The starting design is an 87-residue minibinder against a DUF2634 domain-containing protein from Thermaceae.

Target: MTDFGTDITEELTWHRVSGLENLARAIARRYITPRGALWYAPNYGLDLRVYLHEAVTPERLEELRILVEQECEKDPRVLFARAEVNVEPGHRLQVRIVAETDDTPVELVVSVDRLNVEVLNAYPG

Starting design: SEEEIEAMMGALADELVSILAQLPDSASPDEIRKVVTDFFNKYQIREMLSAREFRRFIKILLNRVDEHLSQKLALKAKDVIKDIAIN

The predicted pose of the binder on its target:
Amino acid sequence: MTDFGTDITEELTWHRVSGLENLARAIARRYITPRGALWYAPNYGLDLRVYLHEAVTPERLEELRILVEQECEKDPRVLFARAEVNVEPGHRLQVRIVAETDDTPVELVVSVDRLNVEVLNAYPG
Amino acid sequence: SEEEIEAMMGALADELVSILAQLPDSASPDEIRKVVTDFFNKYQIREMLSAREFRRFIKILLNRVDEHLSQKLALKAKDVIKDIAIN
């Protein structure tokens, strides 16, 4: 019974981890998708690269944080989200997002520069 | 029962929103934080609800804030509520 119970637990754990990775990738995809790029979902997307030159003051960073949180909350699996947006050397932004769900929170760390939006970490929070 | 807990969460959210609605649109984030924190402590919200129930309560509360508060006050209140809930 121990081996059988262990196998079941491992399968459930694998499915839960895969679901969280799927959600993290789905959220991250939004931040490389310009709004309006998808005709069937015109409100989908918030390409963070567009905001690099606009996120130079504390006020602009707060506006972007709110937009990032709102975009993440568009995924129906997300109950609510909190973000931090930080300016880094070399004209880069680092965005940390915690998405609360019915199960385990998803934490995503994204690095943004003029050319790329790169996921540094995606893990259960 | 699950139905009773859902009704309780709705009633608690309604009460907190009514208190927040008494604040002026110019209320500071610190004033809003005190109201929310005092309410959570008064009803022992975190102790009374499971982690899953608490997240659901927060979602209900955020929706009611949007529904009933002015746009300016709602934006500030949601920001504060999310900060409290996650931290």
């Amino acid at each position: 019974m121990t081996d059988f119970g262990t196998d079941i637990t491992e399968e459930l754990t694998w499915h839960r981890v895969s679901g969280l990775e799927n959600l993290a990738r789905a959220i991250a995809r939004r931040y490389i998708t310009p709004r309006g790029a998808l005709w069937y979902a015109p409100n989908y997307g918030l390409d963070l690269r567009v905001y690099l030159h606009e996120a130079v003051t504390p006020e602009r960073l707060e506006e972007l944080r709110i937009l990032v949180e709102q975009e993440c909350e568009k995924d129906p699996r997300v109950l609510f989200a909190r973000a931090e947006v930080n300016v880094e050397p070399g004209h880069r932004l680092q965005v940390r997002i915690v998405a609360e769900t019915d199960d385990t929170p998803v934490e995503l760390v994204v690095s943004v520069d003029r050319l790329n939006v790169e996921v540094l970490n995606a893990y259960p929070g | 029962s699950e139905e009773e807990i859902e009704a309780m969460m709705g009633a608690l959210a309604d009460e907190l929103v009514s208190i927040l609605a008494q604040l002026p649109d110019s209320a500071s984030p610190d004033e809003i934080r005190k109201v929310v924190t005092d309410f959570f402590n008064k009803y022992q919200i975190r102790e009374m609800l499971s982690a899953r129930e608490f997240r659901r309560f927060i979602k209900i509360l955020l929706n009611r804030v949007d529904e009933h508060l002015s746009q300016k006050l709602a934006l500030k209140a949601k920001d504060v509520i999310k900060d409290i809930a996650i931290n």

Binder helices 3 and 4 gather around the target's Phe80, with salt bridges to either side. All structures and binding effects here are computed, not measured. Each variant is built on the best design so far, the incumbent, and compared with it.

## Variant 1

Carrying arginine 56 to lysine and lysine 59 to proline, the binder is predicted to bind far less readily. Arg56 paired with target Asp102 and Lys59 lay against target Leu79; now no reliable pose emerges. Proline, lacking a backbone NH, may disrupt helix 3.

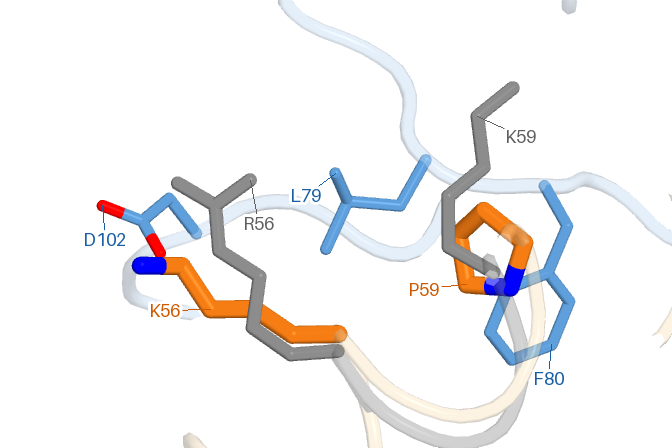
Lysine 56 and proline 59 near target Leu79, Phe80 and Asp102, with old side chains gray, new ones orange and target residues blue. In every panel, a dashed line is a polar contact in that particular model; only those that persist from model to model count as bonds in the text.

## Variant 2

Asparagine 63 to aspartate and isoleucine 86 to valine: likely a better binder than the incumbent. Position 63 makes no lasting contact either way. The shorter Val86 gives up target Phe80 and Glu100 but keeps target Arg82, which binder Lys82 now also touches despite their like charge. These contacts do not clearly explain the gain. Both swaps carry forward.

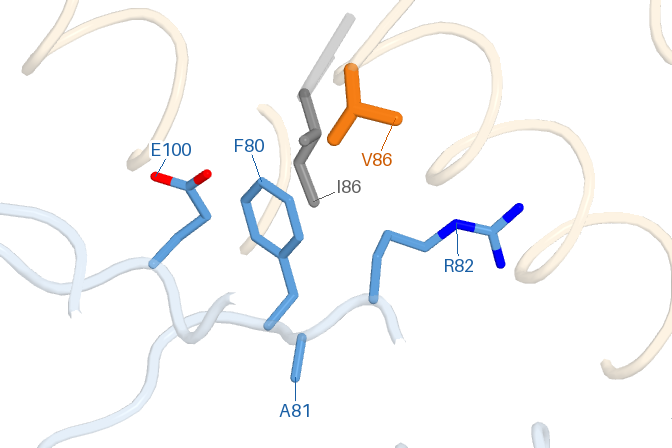
Isoleucine 86 to valine beside target Phe80, Arg82 and Glu100.

## Variant 3

With arginine 52 to asparagine and leucine 62 to phenylalanine, predicted binding weakens sharply. Arg52 only grazed target Asp102, while Leu62 rested on target Phe80. Docking becomes uncertain, possibly because the new ring crowds Phe80.

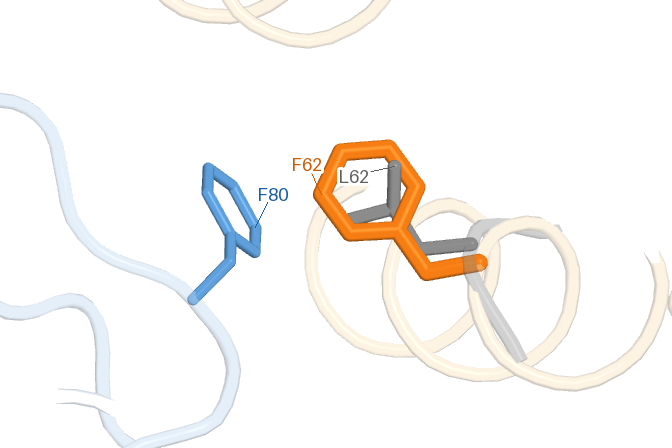
Leucine 62 to phenylalanine, overlaid on the earlier pose, by target Phe80.

## Variant 4

Swapping arginine 55 to threonine and lysine 82 to asparagine renders the binder far less potent in prediction, with no settled pose. Arg55 hydrogen-bonded to the target backbone at Thr101 and Asp103. Lys82 formed salt bridges with target Glu69 and Glu73 and bonded to the backbone of target Ala81. Short, neutral replacements probably lack the reach and charge required.

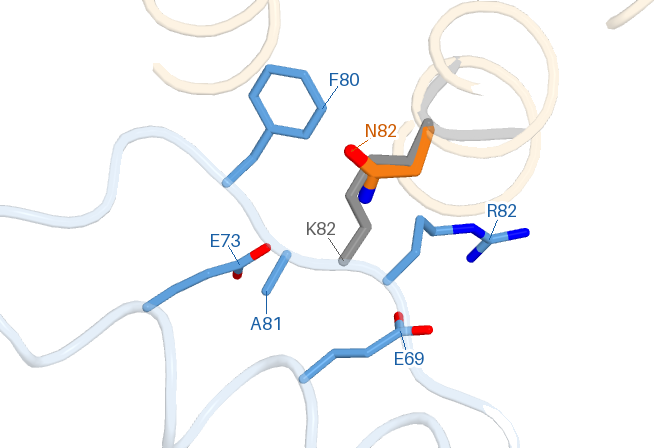
Lysine 82 to asparagine, overlaid on the earlier pose, near target Glu69 and Glu73.

## Variant 5

Given isoleucine 58 to leucine and leucine 62 to methionine, the binder is expected to bind less readily. Both original residues pressed against target Phe80, and the variant cannot be placed reliably. Since both replacements are hydrophobic, shape seems to matter too.

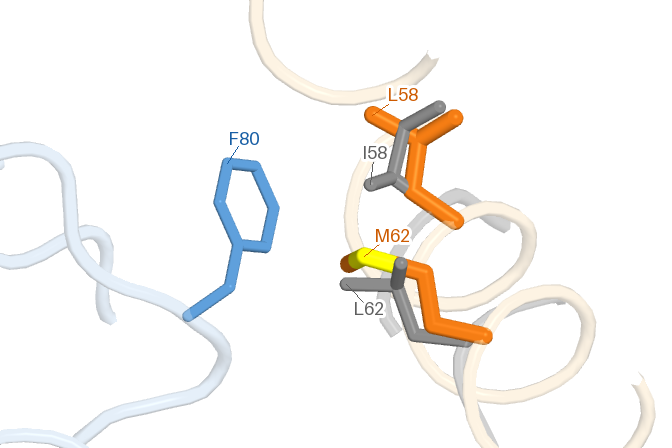
Leucine 58 and methionine 62 around target Phe80.

## Variant 6

Leucine 75 to alanine and lysine 82 to threonine: likely a far poorer binder, without a dependable pose. Leu75 merely brushed target Gln70, so losing the lysine's salt bridges is the more plausible cause.

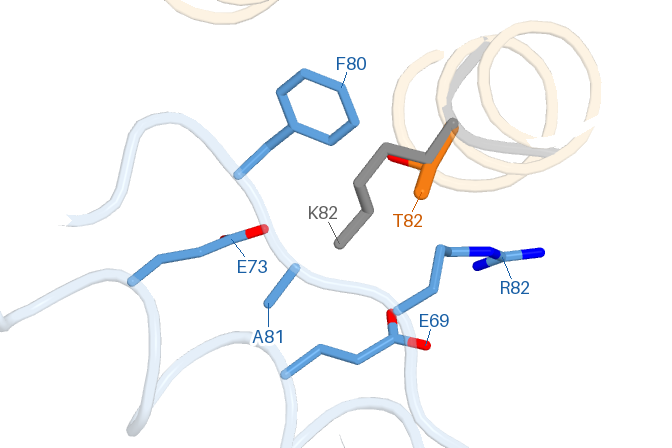
Lysine 82 to threonine, overlaid on the earlier pose, near target Glu69 and Glu73.

## Variant 7

With arginine 56 to glutamate, isoleucine 58 to threonine and aspartate 83 to phenylalanine, modelled binding falls steeply and the pose is unresolved. Glu56 would bring negative charge near target Asp102, Thr58 offers target Phe80 less hydrophobic surface, and Phe83 cannot retain the salt bridge to target Arg82. Any could contribute.

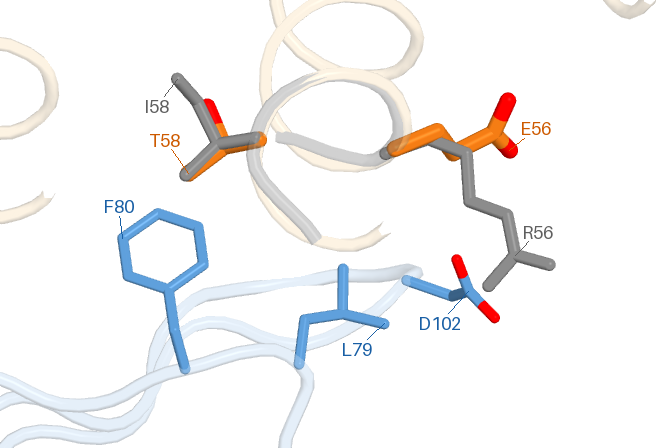
Glutamate 56 and threonine 58, overlaid on the earlier pose, near target Leu79, Phe80 and Asp102.

## Variant 8

Swapping leucine 62 to isoleucine and aspartate 79 to valine lowers predicted binding potency. Ile62 still meets target Phe80, but Val79 only skims target Arg65, where aspartate paired with both Arg65 and Arg82. Losing those salt bridges may outweigh any relief from repulsion by target Glu69.

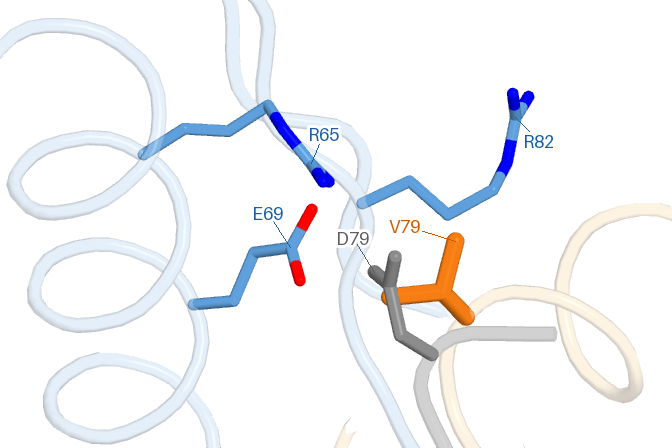
Aspartate 79 to valine beside target Arg65, Glu69 and Arg82.

## Variant 9

Carrying leucine 16 to alanine, serine 18 to glycine and glutamine 71 to proline, the binder is predicted to bind more readily. Positions 16 and 18 lie in helix 1 and position 71 in helix 4. None holds a target contact before or after, so the interface offers no explanation. All three enter the incumbent.

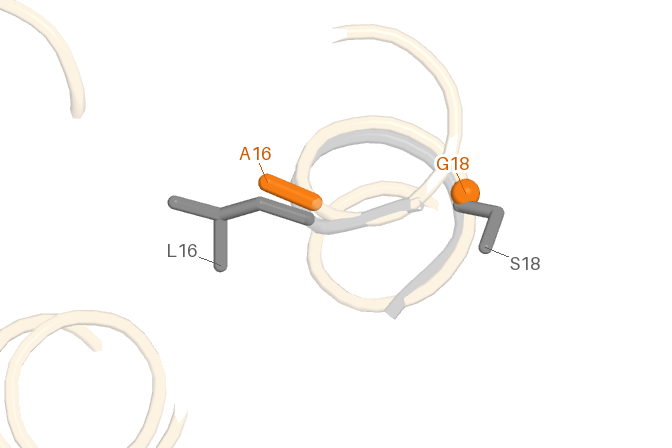
Alanine 16 and glycine 18, with no target residue close enough to draw.

## Variant 10

Isoleucine 58 to alanine and lysine 82 to phenylalanine: likely a much poorer binder, with uncertain docking. Both original residues touched target Phe80. Alanine probably leaves a gap there, and an aromatic ring cannot replace lysine's charge beside the target's glutamates.

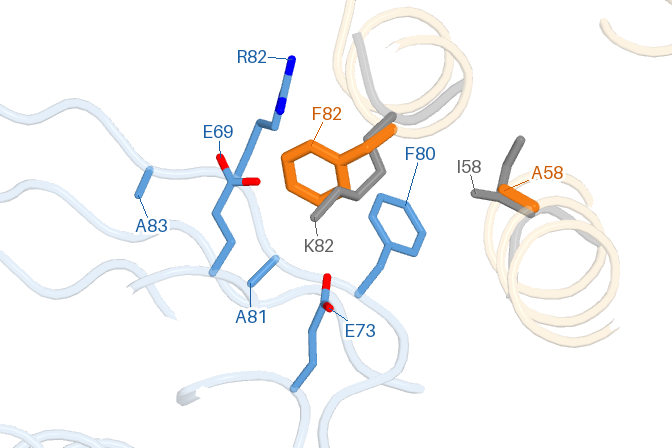
Alanine 58 and phenylalanine 82, overlaid on the earlier pose, near target Glu69, Glu73 and Phe80.

## Variant 11

With leucine 62 to glutamine, leucine 75 to tyrosine and lysine 82 to serine, computed binding weakens greatly and no convincing pose remains. Leu75 lightly touched target Ile66 and Gln70. The likelier costs are polar glutamine beside target Phe80 and the loss of Lys82's salt bridges.

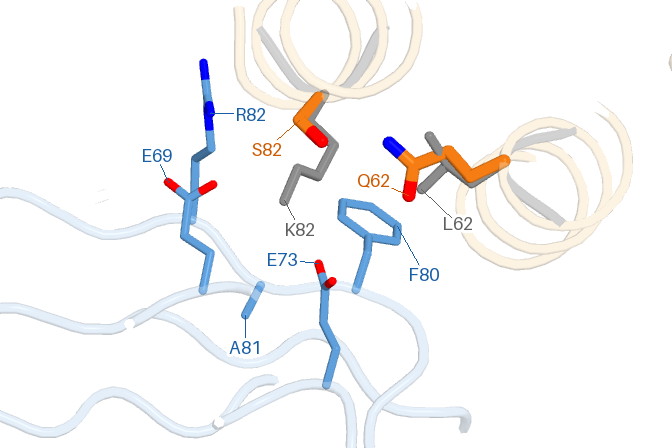
Glutamine 62 and serine 82, overlaid on the earlier pose, near target Glu69, Glu73 and Phe80.

## Variant 12

Swapping lysine 59 to arginine and alanine 85 to valine makes the binder far less potent in prediction. Arg59 stays against target Leu79 and adds a hydrogen bond to the backbone of target Val78, while Val85 stays on target Phe80. The contacts do not account for the drop, though β-branched valine may suit this helical site poorly.

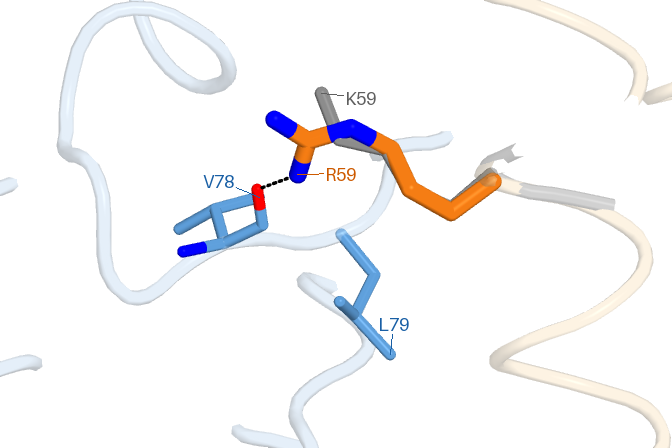
Lysine 59 to arginine beside target Val78 and Leu79.

## Variant 13

Given glycine 10 to alanine, alanine 51 to serine and glutamate 53 to asparagine, the binder is expected to bind about as before. These positions, in helices 1 and 3, make no persistent target contact in either form. The swaps are not kept.

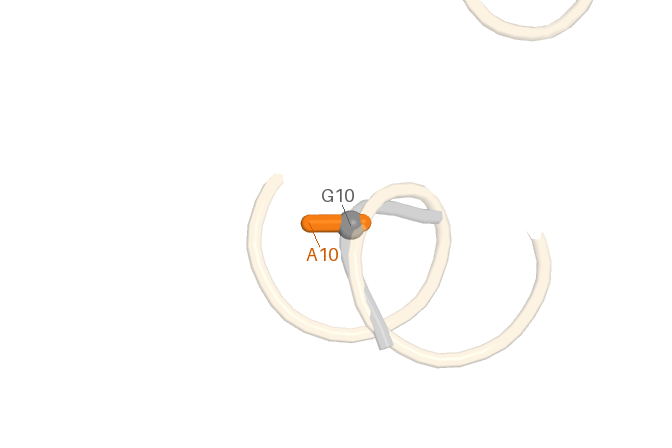
Glycine 10 to alanine, with no target residue within drawing range.

## Variant 14

Arginine 55 to glycine and aspartate 79 to tyrosine: likely a poorer binder than the incumbent. Gly55 loses the target's Glu100–Asp103 stretch and just grazes its Leu79. Tyr79 leans on target Arg65 but forms no salt bridges. Elsewhere, binder Val86 replaces Ala85 against target Phe80, Leu75 settles on target Ile66, and Arg52 trades a backbone bond for a salt bridge at target Asp102. These shifts apparently fail to compensate.

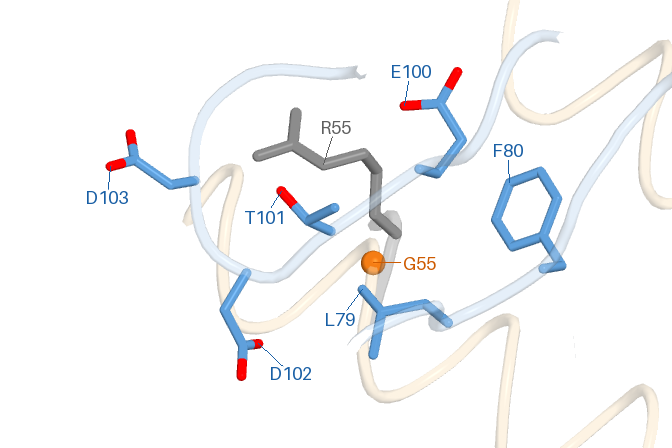
Arginine 55 to glycine near target Leu79, Phe80 and Glu100 through Asp103.

## Variant 15

With glutamate 6 to tyrosine and glutamate 53 to asparagine, predicted binding improves greatly. Neither position steadily touches the target before or after, but binder Arg52 gains a salt bridge to target Asp103. Shedding negative charge may ease the approach to this acidic loop. Asn53 brought no gain alongside other swaps in variant 13, which hints at a role for Tyr6 without isolating it. Both swaps carry forward.

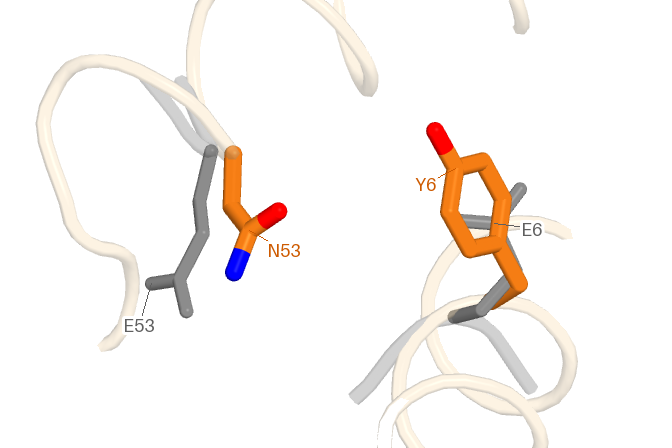
Tyrosine 6 and asparagine 53, with no target residue near enough to show.

## Variant 16

Swapping arginine 55 to isoleucine and alanine 85 to tyrosine leaves predicted potency far lower. Ile55 moves onto target Phe80 and abandons the backbone bonds to the loop. Tyr85 keeps target Phe80, reaches target Arg82 and hydrogen-bonds to target Glu100. However, binder Arg52 and Asp79 lose their salt bridges to target Asp103 and Arg82, respectively. Added packing seems a poor substitute for these polar links.

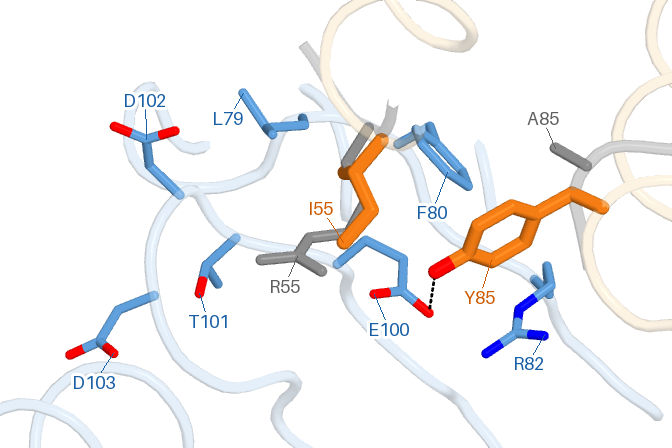
Isoleucine 55 and tyrosine 85 near target Phe80, Arg82 and Glu100 through Asp103.

## Variant 17

Carrying leucine 62 to tryptophan and aspartate 83 to glutamate, the binder is predicted to bind far less readily and has no clear pose. Tryptophan may overfill leucine's place beside target Phe80. Glutamate keeps the charge that paired with target Arg82 but changes its reach.

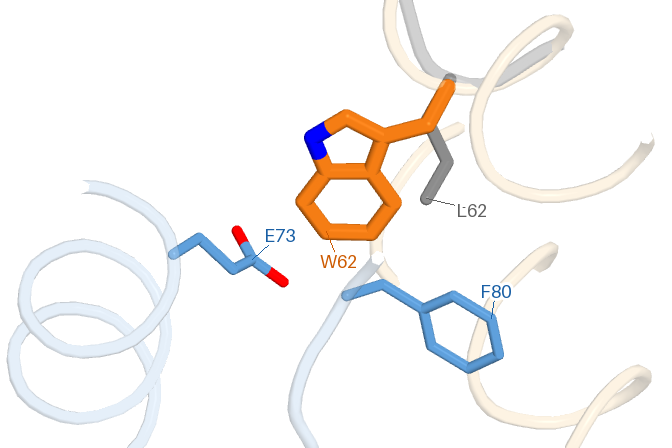
Leucine 62 to tryptophan, overlaid on the earlier pose, near target Glu73 and Phe80.

## Variant 18

Arginine 56 to lysine and valine 86 to tryptophan: likely a far poorer binder, lacking a reliable placement. Lysine may pair less well than arginine with target Asp102, and tryptophan may be too bulky where valine met target Arg82.

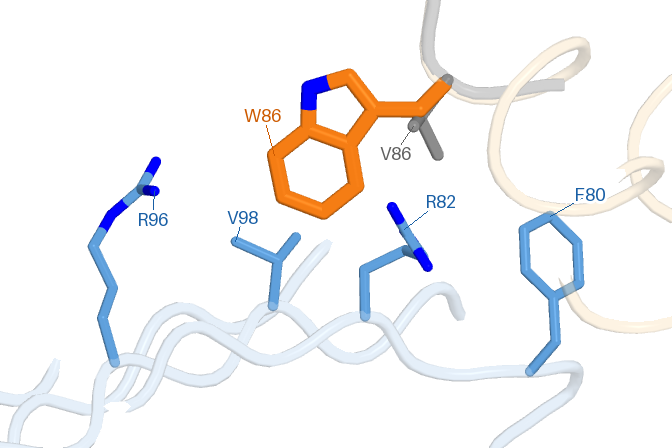
Valine 86 to tryptophan near target Phe80, Arg82, Arg96 and Val98.

## Variant 19

With lysine 82 to proline and aspartate 83 to glycine, modelled binding weakens sharply and docking is uncertain. The swaps remove the charges that paired with target Glu69, Glu73 and Arg82, and both new residues tend to destabilize helices.

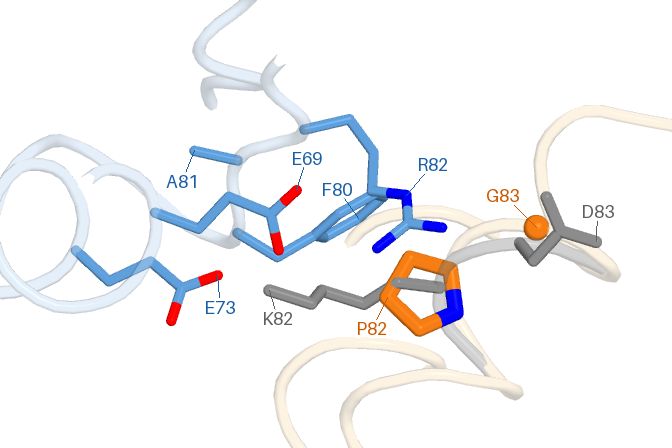
Proline 82 and glycine 83, overlaid on the earlier pose, near target Glu69, Glu73 and Arg82.

## The final design

The best design is variant 15, which also carries the swaps of variants 2 and 9. It is predicted to bind far better than the start, with a confidently modelled interface.

Final sequence: SEEEIYAMMGALADEAVGILAQLPDSASPDEIRKVVTDFFNKYQIREMLSARNFRRFIKILLDRVDEHLSPKLALKAKDVIKDIAVN

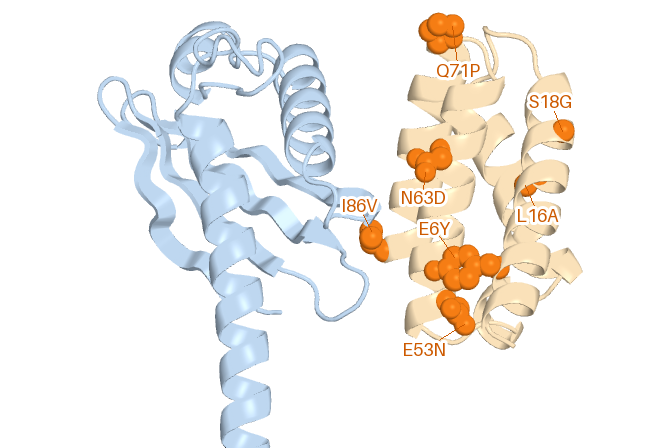
The final complex, with the target pale blue, the binder pale orange and side chains that differ from the start as orange spheres.

The predictions favor a closely fitted hydrophobic core around target Phe80, formed by binder Ile58, Leu62 and Ala85. Beside it, binder Lys59 covers target Leu79 and a compact Val86 meets target Arg82. They also favor complementary charges: binder Lys82 for target Glu69 and Glu73, Asp79 and Asp83 for the target's Arg65–Arg82 patch, and arginines at 52, 55 and 56 for the acidic loop and its backbone.

They disfavor bulkier or polar residues around target Phe80, the loss of those charges, and proline or glycine at contact positions. Even conservative interface swaps mostly fare poorly, though swaps always came in groups, so individual effects remain inferred. Apart from Val86, every retained swap lies outside direct contact, suggesting that this target is best approached by preserving the interface and varying the scaffold around it.